# Designing a minibinder against a gamma-glutamylcyclotransferase family protein

The target was a gamma-glutamylcyclotransferase family protein from Litorivicinus lipolyticus, or possibly one domain of it.

Target sequence: MIHYFAFGSNMNVERLLTDRLAPKGVALEAILPARLEGYRLTFDKRADQFGGAGVANIVRSPGDVVHGTLNAMSDAGLDVLDHYEGVASNMYQRIRIGVITPDGTAIDAIAYQAQPPFSQDAKPAQRYLAHLLAGQAHLPVDYFNQLRCWPTHD

The site comprised a helical stretch bearing Val13, Glu14, Leu17, Thr18 and Asp19, the loop from Ala22 to Leu28, and a second loop around Ala137. The 88-residue binder faced it with four strands and their loops.

Starting binder: MSEKELRERILRIARKAARKRFPDVEDFDDPVIQIIKRNPERADPDQVGFGTVTFKADGVVAIVLFDLTRDGEVTVRDVRLHPEDDDR

Backbone model:
């Protein structure tokens, strides 16, 4: 049993389950809110499927916090997600990070961090950002409002 | 309602929805039921969970997404087909 921390489009748990995990027979055993301290959310990775718009990434940033969903699954789940994260083509890489659940528990998790190149001017497409907003039930109100007002590509 | 009765209800409703959506599919076999409990502090009080039922269906996977209420009602949200092998 491993924990996967989602901060981007996979915060849309219905999409994560129906489009990624369930078709490959992978169970989502639990989902809960979590935060990653010392990182900030960016959209500095361009993706061709969004017309060159930015998709979510995290970068070290002391004093900042990224909120997301913590997903319990088997190692087979990470193998499935590697495909969609483009690990074999060096789009994203697995990183090991510590996240904190609402009760203050620190949990070791895997996240996907984008690999170079980065574009500091990139902005998410509205339809991509909508997947992050679908994570609303697991996000603090102020963080959700920051996402909702994020400048978009289109 | 017992856990067995709930599981039987979920399966019955999901199979019916899959047959209705994809009437040309001959059989929906080897069901797998998954239920995900929602955080009660952040969820609709009447919606205590959601889940999937997957079937093997003529060489592909059929997936039924459902919501579950506190009183055991099962509401189908979506029904899809996916190839069993994704070699994209």
């Amino acid at each position: 049993m491993i924990h996967y921390f989602a901060f981007g489009s996979n915060m849309n748990v219905e999409r994560l389950l129906t489009d990624r995990l369930a078709p490959k027979g992978v169970a989502l055993e639990a989902i809960l809110p979590a935060r990653l301290e010392g990182y900030r959310l960016t959209f500095d990775k361009r993706a061709d499927q969004f017309g060159g718009a930015g998709v979510a990434n995290i970068v070290r940033s002391p004093g900042d916090v990224v909120h997301g969903t913590l997903n319990a699954m088997s190692d087979a789940g990470l193998d499935v997600l590697d495909h969609y994260e483009g690990v074999a083509s060096n789009m994203y890489q697995r990183i090991r990070i510590g996240v904190i659940t609402p009760d203050g528990t620190a949990i070791d998790a895997i996240a996907y961090q984008a690999q170079p190149p980065f574009s500091q001017d990139a902005k998410p497409a509205q339809r991509y950002l909508a997947h992050l907003l679908a994570g609303q039930a697991h996000l603090p109100v102020d963080y959700f409002n920051q996402l909702r007002c994020w400048p978009t590509h289109d | 309602m017992s856990e067995k009765e709930l599981r039987e209800r979920i399966l019955r409703i999901a199979r019916k929805a899959a047959r209705k959506r994809f009437p040309d599919v001959e059989d929906f076999d080897d069901p797998v039921i998954q239920i995900i409990k929602r955080n009660p502090e952040r969820a609709d009080p009447d919606q205590v969970g959601f889940g999937t039922v997957t079937f093997k269906a003529d060489g592909v996977v059929a997936i039924v997404l459902f919501d579950l209420t506190r009183d055991g009602e099962v509401t189908v949200r979506d029904v899809r087909l996916h190839p069993e092998d994704d070699d994209r």

All structures and binding effects described here came from prediction rather than measurement. Mutated residues belong to the binder, and their contact partners to the target.

Round 1. Arginine 42, which lay against Ala137 and hydrogen-bonded to its backbone, was changed to leucine, and threonine 52, which touched Leu17 and Ala22, to arginine. Predicted affinity decreased, and the binder could not be placed reliably. A lost hydrogen bond or a bulky charge on a nonpolar patch could have been responsible.

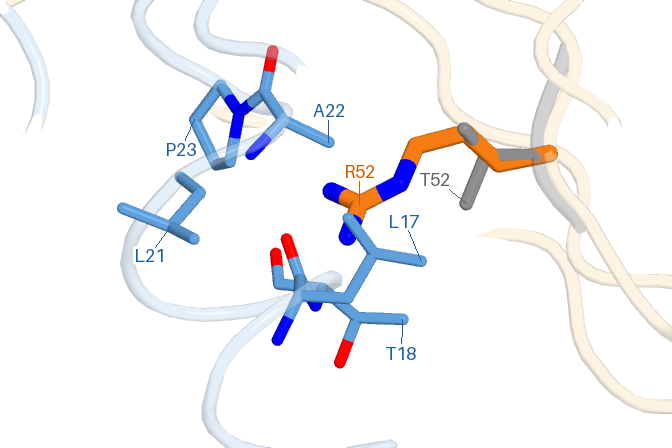
Threonine 52 to arginine, overlaid on the earlier pose near target Leu17 and Ala22, with the old side chain gray, the new one orange and target residues blue. Here and below, any dashes link polar atoms that lie close in one sampled model; some don't hold up in repeat predictions, and the text doesn't count them.

Round 2. Arginine 42, the partner of Ala137, was mutated to tryptophan, and phenylalanine 50, which rested on Val13, to glutamate. The modelled interface deteriorated, leaving no dependable pose. Glutamate would plausibly suit neither Val13 nor the acidic Glu14 beside it, although losing the arginine may also have mattered.

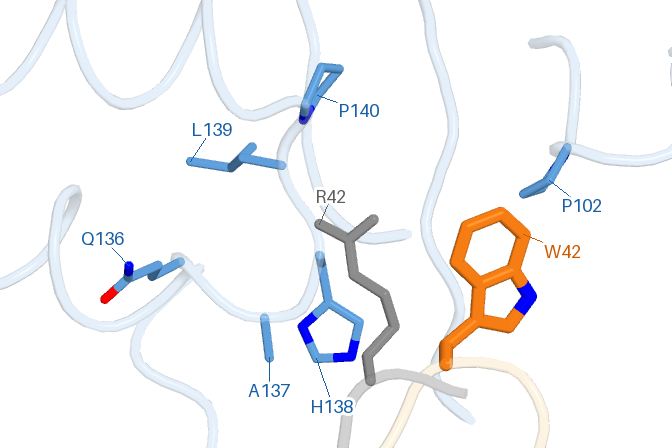
Arginine 42 to tryptophan, overlaid on the earlier pose near target Ala137 and Leu139.

Round 3. Arginine 77, on the fourth strand, formed a salt bridge with Glu14 and was changed to histidine. Predicted affinity fell and the pose became uncertain. Being shorter and mostly uncharged, histidine probably could not sustain the bridge.

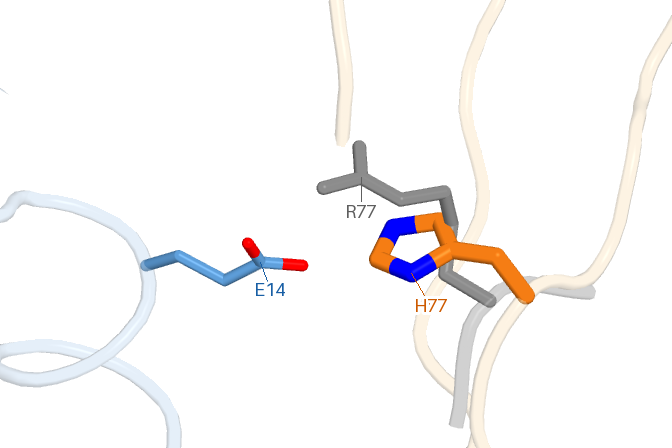
Arginine 77 to histidine, with target Glu14.

Round 4. On the first strand, glutamine 34 was mutated to tyrosine; it had touched Ala27 and hydrogen-bonded to the Leu28 backbone. The modelled interface deteriorated. No trustworthy pose emerged, perhaps because a large ring could not replace an amide so close to the target's main chain.

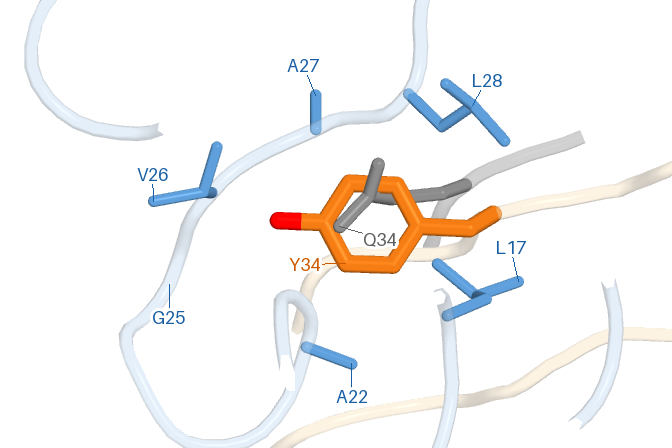
Glutamine 34 to tyrosine, beside target Ala27 and Leu28.

Round 5. The same contact with Ala27 and Leu28 was altered by changing glutamine 34 to asparagine. Predicted affinity increased greatly, and this design became the running best. Asn34 kept both interactions, touched Leu17 and added a hydrogen bond to the Val26 backbone. Binder Thr54 and Asp86 also gained hydrogen bonds, to Ala22 and Lys24 respectively. The shorter amide may have let the sheet settle closer to the loop.

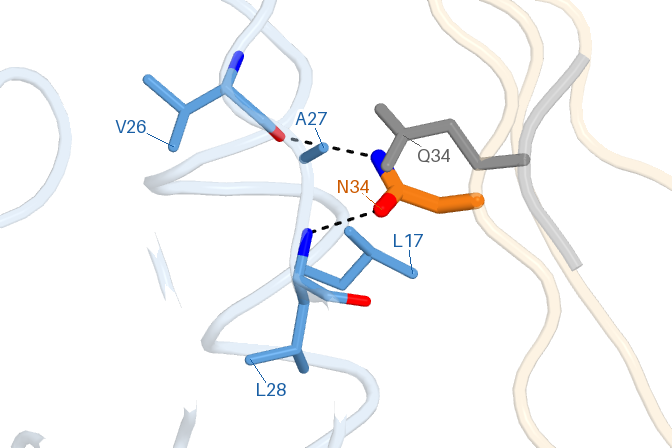
Glutamine 34 to asparagine, with target Leu17, Val26, Ala27 and Leu28.

Round 6. Phenylalanine 50, now against Glu14, was changed to lysine, and histidine 82, against Pro23, to isoleucine. The modelled interface deteriorated. Lys50 formed a salt bridge with Glu14 and Ile82 still met Pro23, but binder Ile36 lost Leu28 and binder Thr52 lost Leu17. The new charge pair apparently did not repay the lost packing, though neither mutation was tested alone.

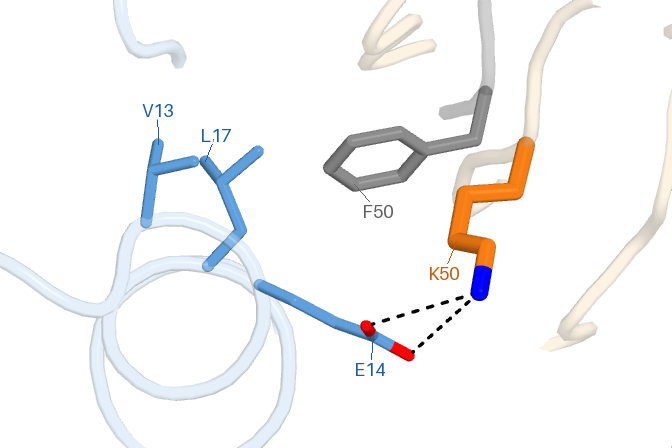
Phenylalanine 50 to lysine, near target Val13, Glu14 and Leu17.

Round 7. Asparagine 34, hydrogen-bonded to Val26 and Leu28, was mutated to leucine, and aspartate 86, which held Lys24 by a salt bridge and a backbone hydrogen bond, to serine. A large decrease in predicted affinity followed. The binder shifted, leaving Leu34 against Leu28 and Ala30 and Ser86 without a stable partner, while binder Ile36, Thr52 and Thr54 all lost contacts. Removing polar anchors on both sides of the loop probably dislodged the sheet.

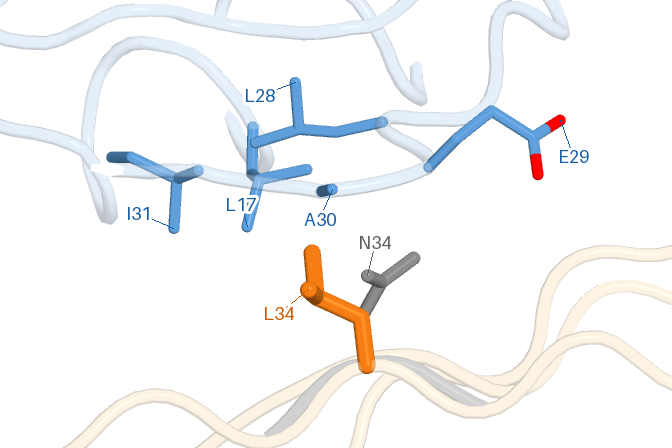
Asparagine 34 to leucine, with the old binder overlaid on the new pose near target Leu28 and Ala30.

Round 8. Isoleucine 63, on the third strand, covered Ala22 and Pro23 and was changed to alanine. The modelled interface deteriorated sharply, with no credible pose remaining. A lone methyl group was probably too small to cover this nonpolar patch.

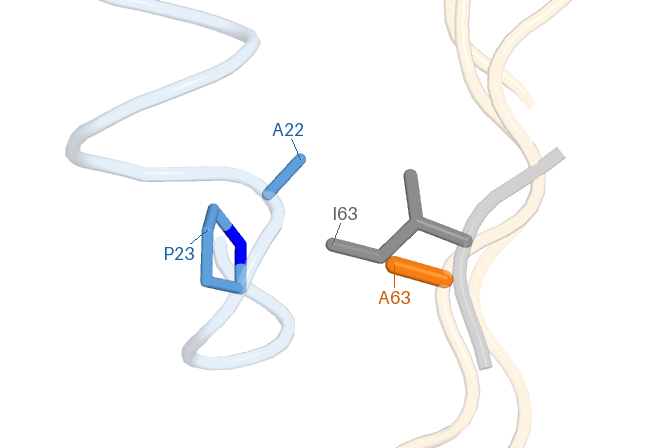
Isoleucine 63 to alanine, facing target Ala22 and Pro23.

Round 9. Threonine 54, which touched Gly25 and hydrogen-bonded to the Ala22 backbone, was mutated to valine. Predicted affinity decreased. Val54 rested on Ala22 in a shifted pose that brought some new packing but cost binder Asn34 its contacts with Leu17 and Val26. Since the two side chains are similar in shape, the missing hydroxyl was the likely cause.

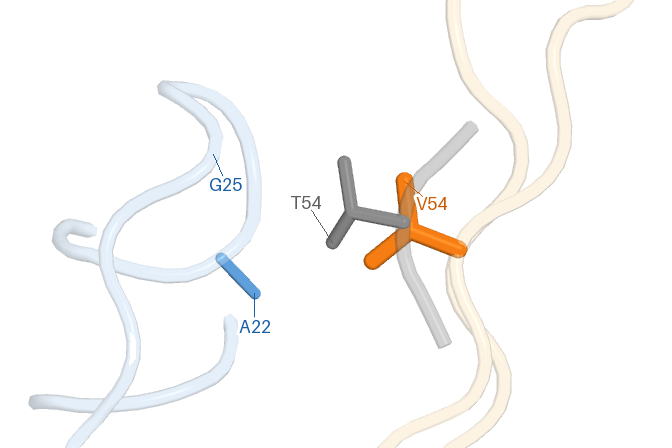
Threonine 54 to valine, with target Ala22 and Gly25.

Round 10. In the binder's tail, aspartate 87, which only grazed His83, was changed to threonine. Predicted affinity was essentially unchanged. Thr87 found no lasting partner, consistent with a peripheral position.

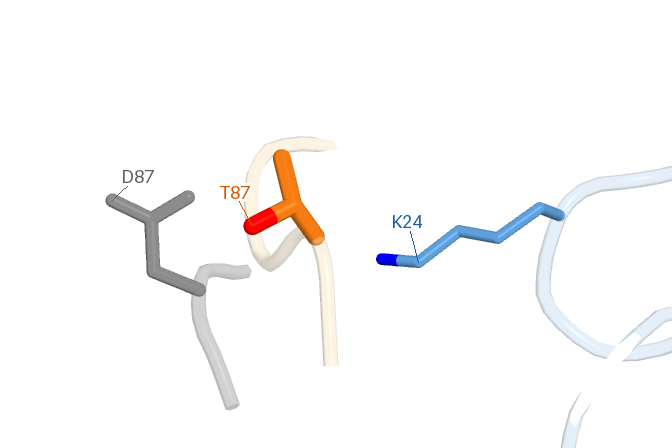
Aspartate 87 to threonine, with the old binder overlaid on the new pose near target Lys24.

Round 11. Leucine 65, which lay against Thr18, was mutated to glutamine. The modelled interface held level, and the leucine was retained. Gln65 preserved the contact and binder Arg80 gained a hydrogen bond to the Thr18 backbone, suggesting that this spot tolerated either polar or nonpolar packing.

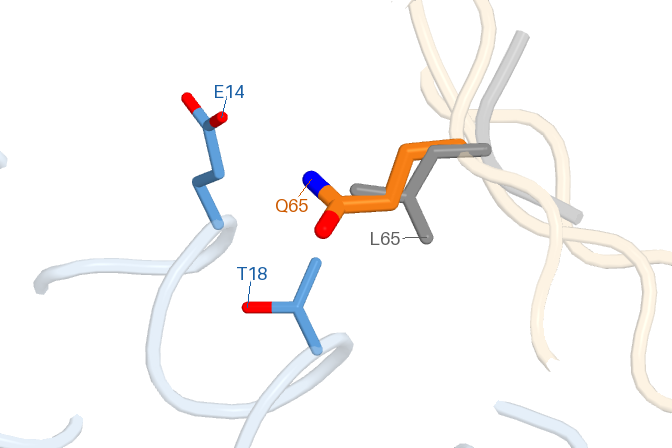
Leucine 65 to glutamine, near target Glu14 and Thr18.

Round 12. The terminal arginine 88, in faint contact with His83 and Tyr84, was changed to glutamine. Predicted affinity stayed about the same. Gln88 settled on His83 while binder Asp86 lost its backbone hydrogen bond to Lys24, possibly an even exchange.

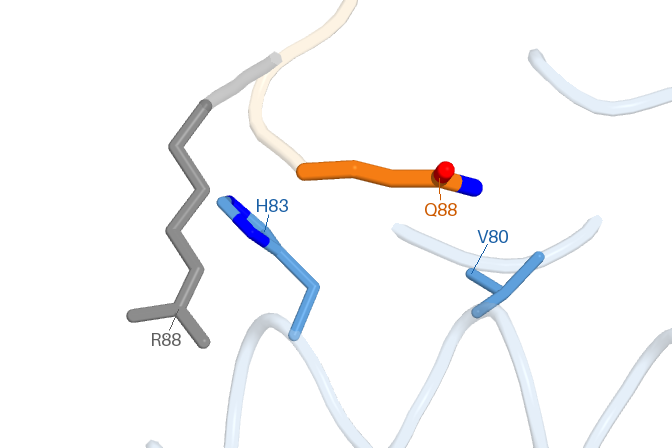
Arginine 88 to glutamine, with the old binder overlaid on the new pose near target Val80 and His83.

Round 13. Arginine 88, still brushing His83 and Tyr84, was next mutated to lysine. The modelled interface was much as before. Lys88 made no persistent contact, so the terminus appeared to contribute little.

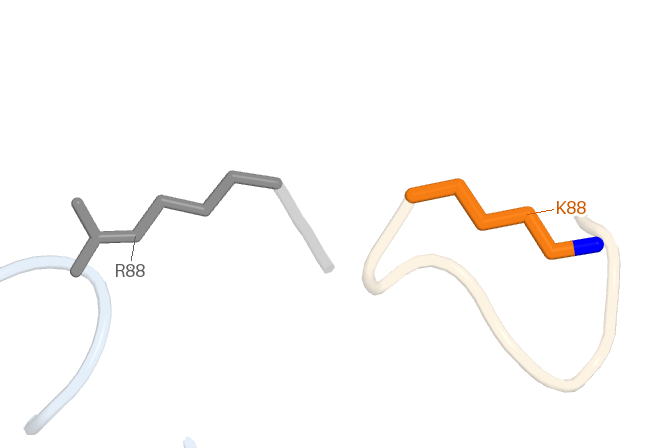
Arginine 88 to lysine, with the old binder overlaid on the new pose and no target residue close enough to draw.

Round 14. Valine 32, which sat on Gly25 and Ala27, was changed to phenylalanine. Predicted affinity increased, giving a new running best. Phe32 spanned Gly25, Val26 and Ala27, and binder Phe50 moved from Glu14 to Leu17. The small glycine and alanine probably left a flat surface suited to a ring, a benefit that seemed to outweigh binder Asn34 losing Leu17 and its bond to Val26.

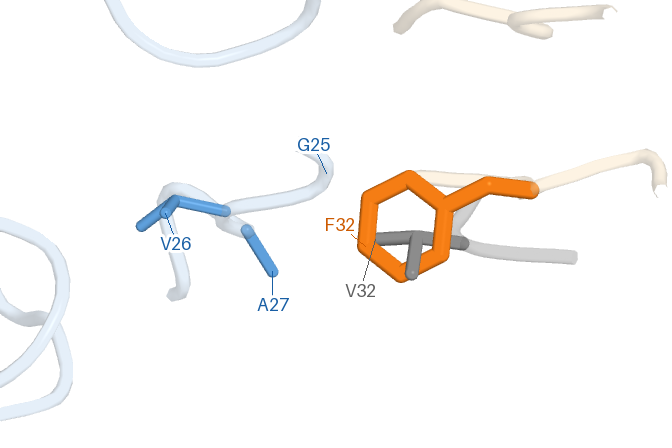
Valine 32 to phenylalanine, over target Gly25, Val26 and Ala27.

Round 15. Threonine 52, against Ala22, was mutated to serine, and glutamate 84, whose backbone hydrogen-bonded to Lys24, to asparagine. The modelled interface deteriorated. Ser52 touched Leu17 instead, Asn84 had no steady partner and binder Ile63 lost Ala22, despite new contacts from binder Thr54 and Asp87. Either thinner packing on Ala22 or the release of Lys24 might explain the decline.

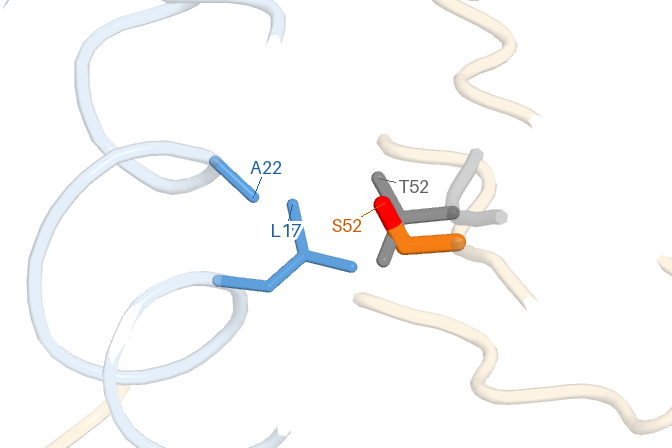
Threonine 52 to serine, with target Leu17 and Ala22.

Round 16. Arginine 77, paired with Glu14, was changed to lysine. The modelled interface improved, and the mutation joined the running best. Lys77 kept the salt bridge, which, together with round 3, suggested a need for a long, positively charged side chain. The contacts did not reveal why lysine outperformed arginine.

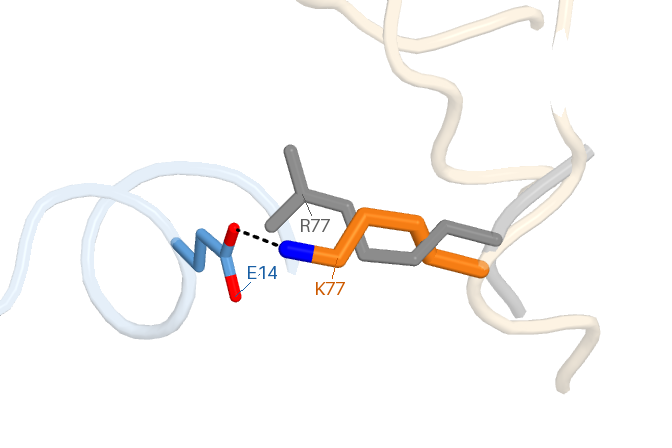
Arginine 77 to lysine, with target Glu14.

Round 17. Isoleucine 63, now on Thr18 and Pro23, was mutated to valine, and arginine 80, which touched Thr18 and formed a salt bridge with Asp19, to lysine. Predicted affinity rose, and both mutations were carried forward. Val63 reached Thr18, Ala22 and Pro23, while Lys80 kept the bridge and hydrogen-bonded to Thr18. Binder Val61 gained Pro23, and binder Thr54 and His82 bonded to the backbones of Ala22 and Thr18 respectively. Modest trimming may have allowed a closer fit, but the credit could not be divided between the mutations.

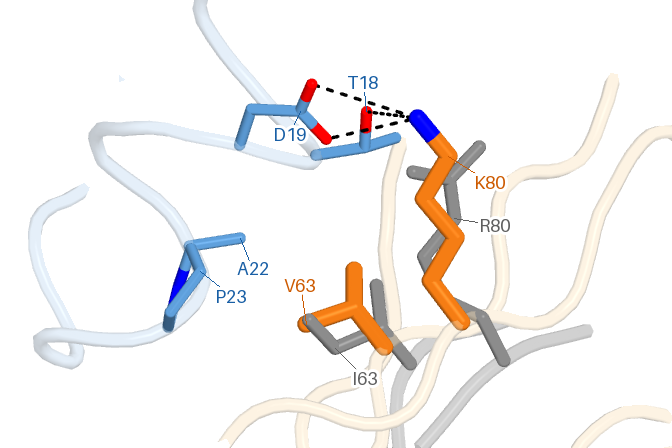
Isoleucine 63 to valine and arginine 80 to lysine, with target Thr18, Asp19, Ala22 and Pro23.

Round 18. Aspartate 87, by now without a stable contact, was changed to asparagine. Predicted affinity did not change appreciably, and the mutation was not kept. Asn87 was likewise unengaged, so the charge here seemed unimportant.

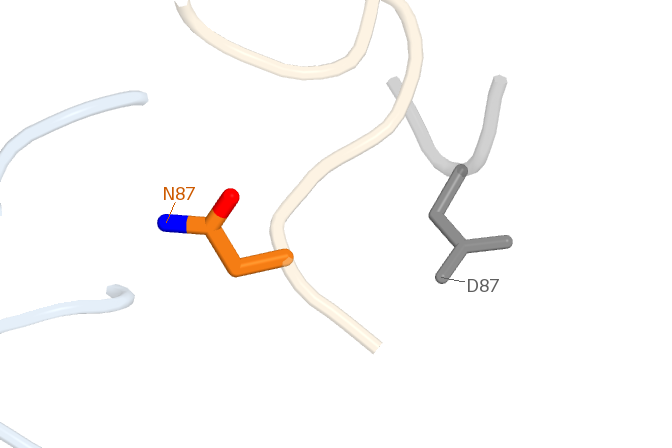
Aspartate 87 to asparagine, with the old binder overlaid on the new pose and no target residue close enough to draw.

The best design overall was that of round 17, which carried Phe32, Asn34, Val63, Lys77 and Lys80. Its predicted affinity far exceeded that of the starting binder, and its interface was modelled with confidence.

Final binder: MSEKELRERILRIARKAARKRFPDVEDFDDPFINIIKRNPERADPDQVGFGTVTFKADGVVAVVLFDLTRDGEVTVKDVKLHPEDDDR

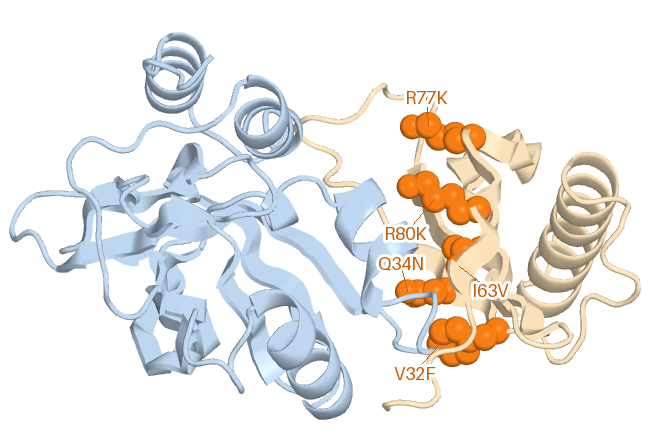
The final complex, with the target pale blue, the binder pale orange and side chains that differ from the start as orange spheres.

The predictions favored a binder sheet fitted closely to the target's Ala22 to Leu28 loop. This called for an aromatic ring at binder position 32, a short amide at 34, a hydroxyl at 54 and a branched nonpolar side chain at 63. Binder Ile36, Phe50 and Thr52 covered target Leu17 and its neighbors, while binder Arg42 held the second loop and His82 met Thr18 and Pro23, although none of these was mutated alone. Long, positively charged side chains at binder positions 77 and 80, lysines in the best design, matched target Glu14 and Asp19. Binder position 65 accepted glutamine, and 87 and 88 made little difference. The predictions argued against bulk at 34, removal of hydrogen bonds to the loop's backbone, truncation of 63 to alanine and loss of the positive charge opposite Glu14.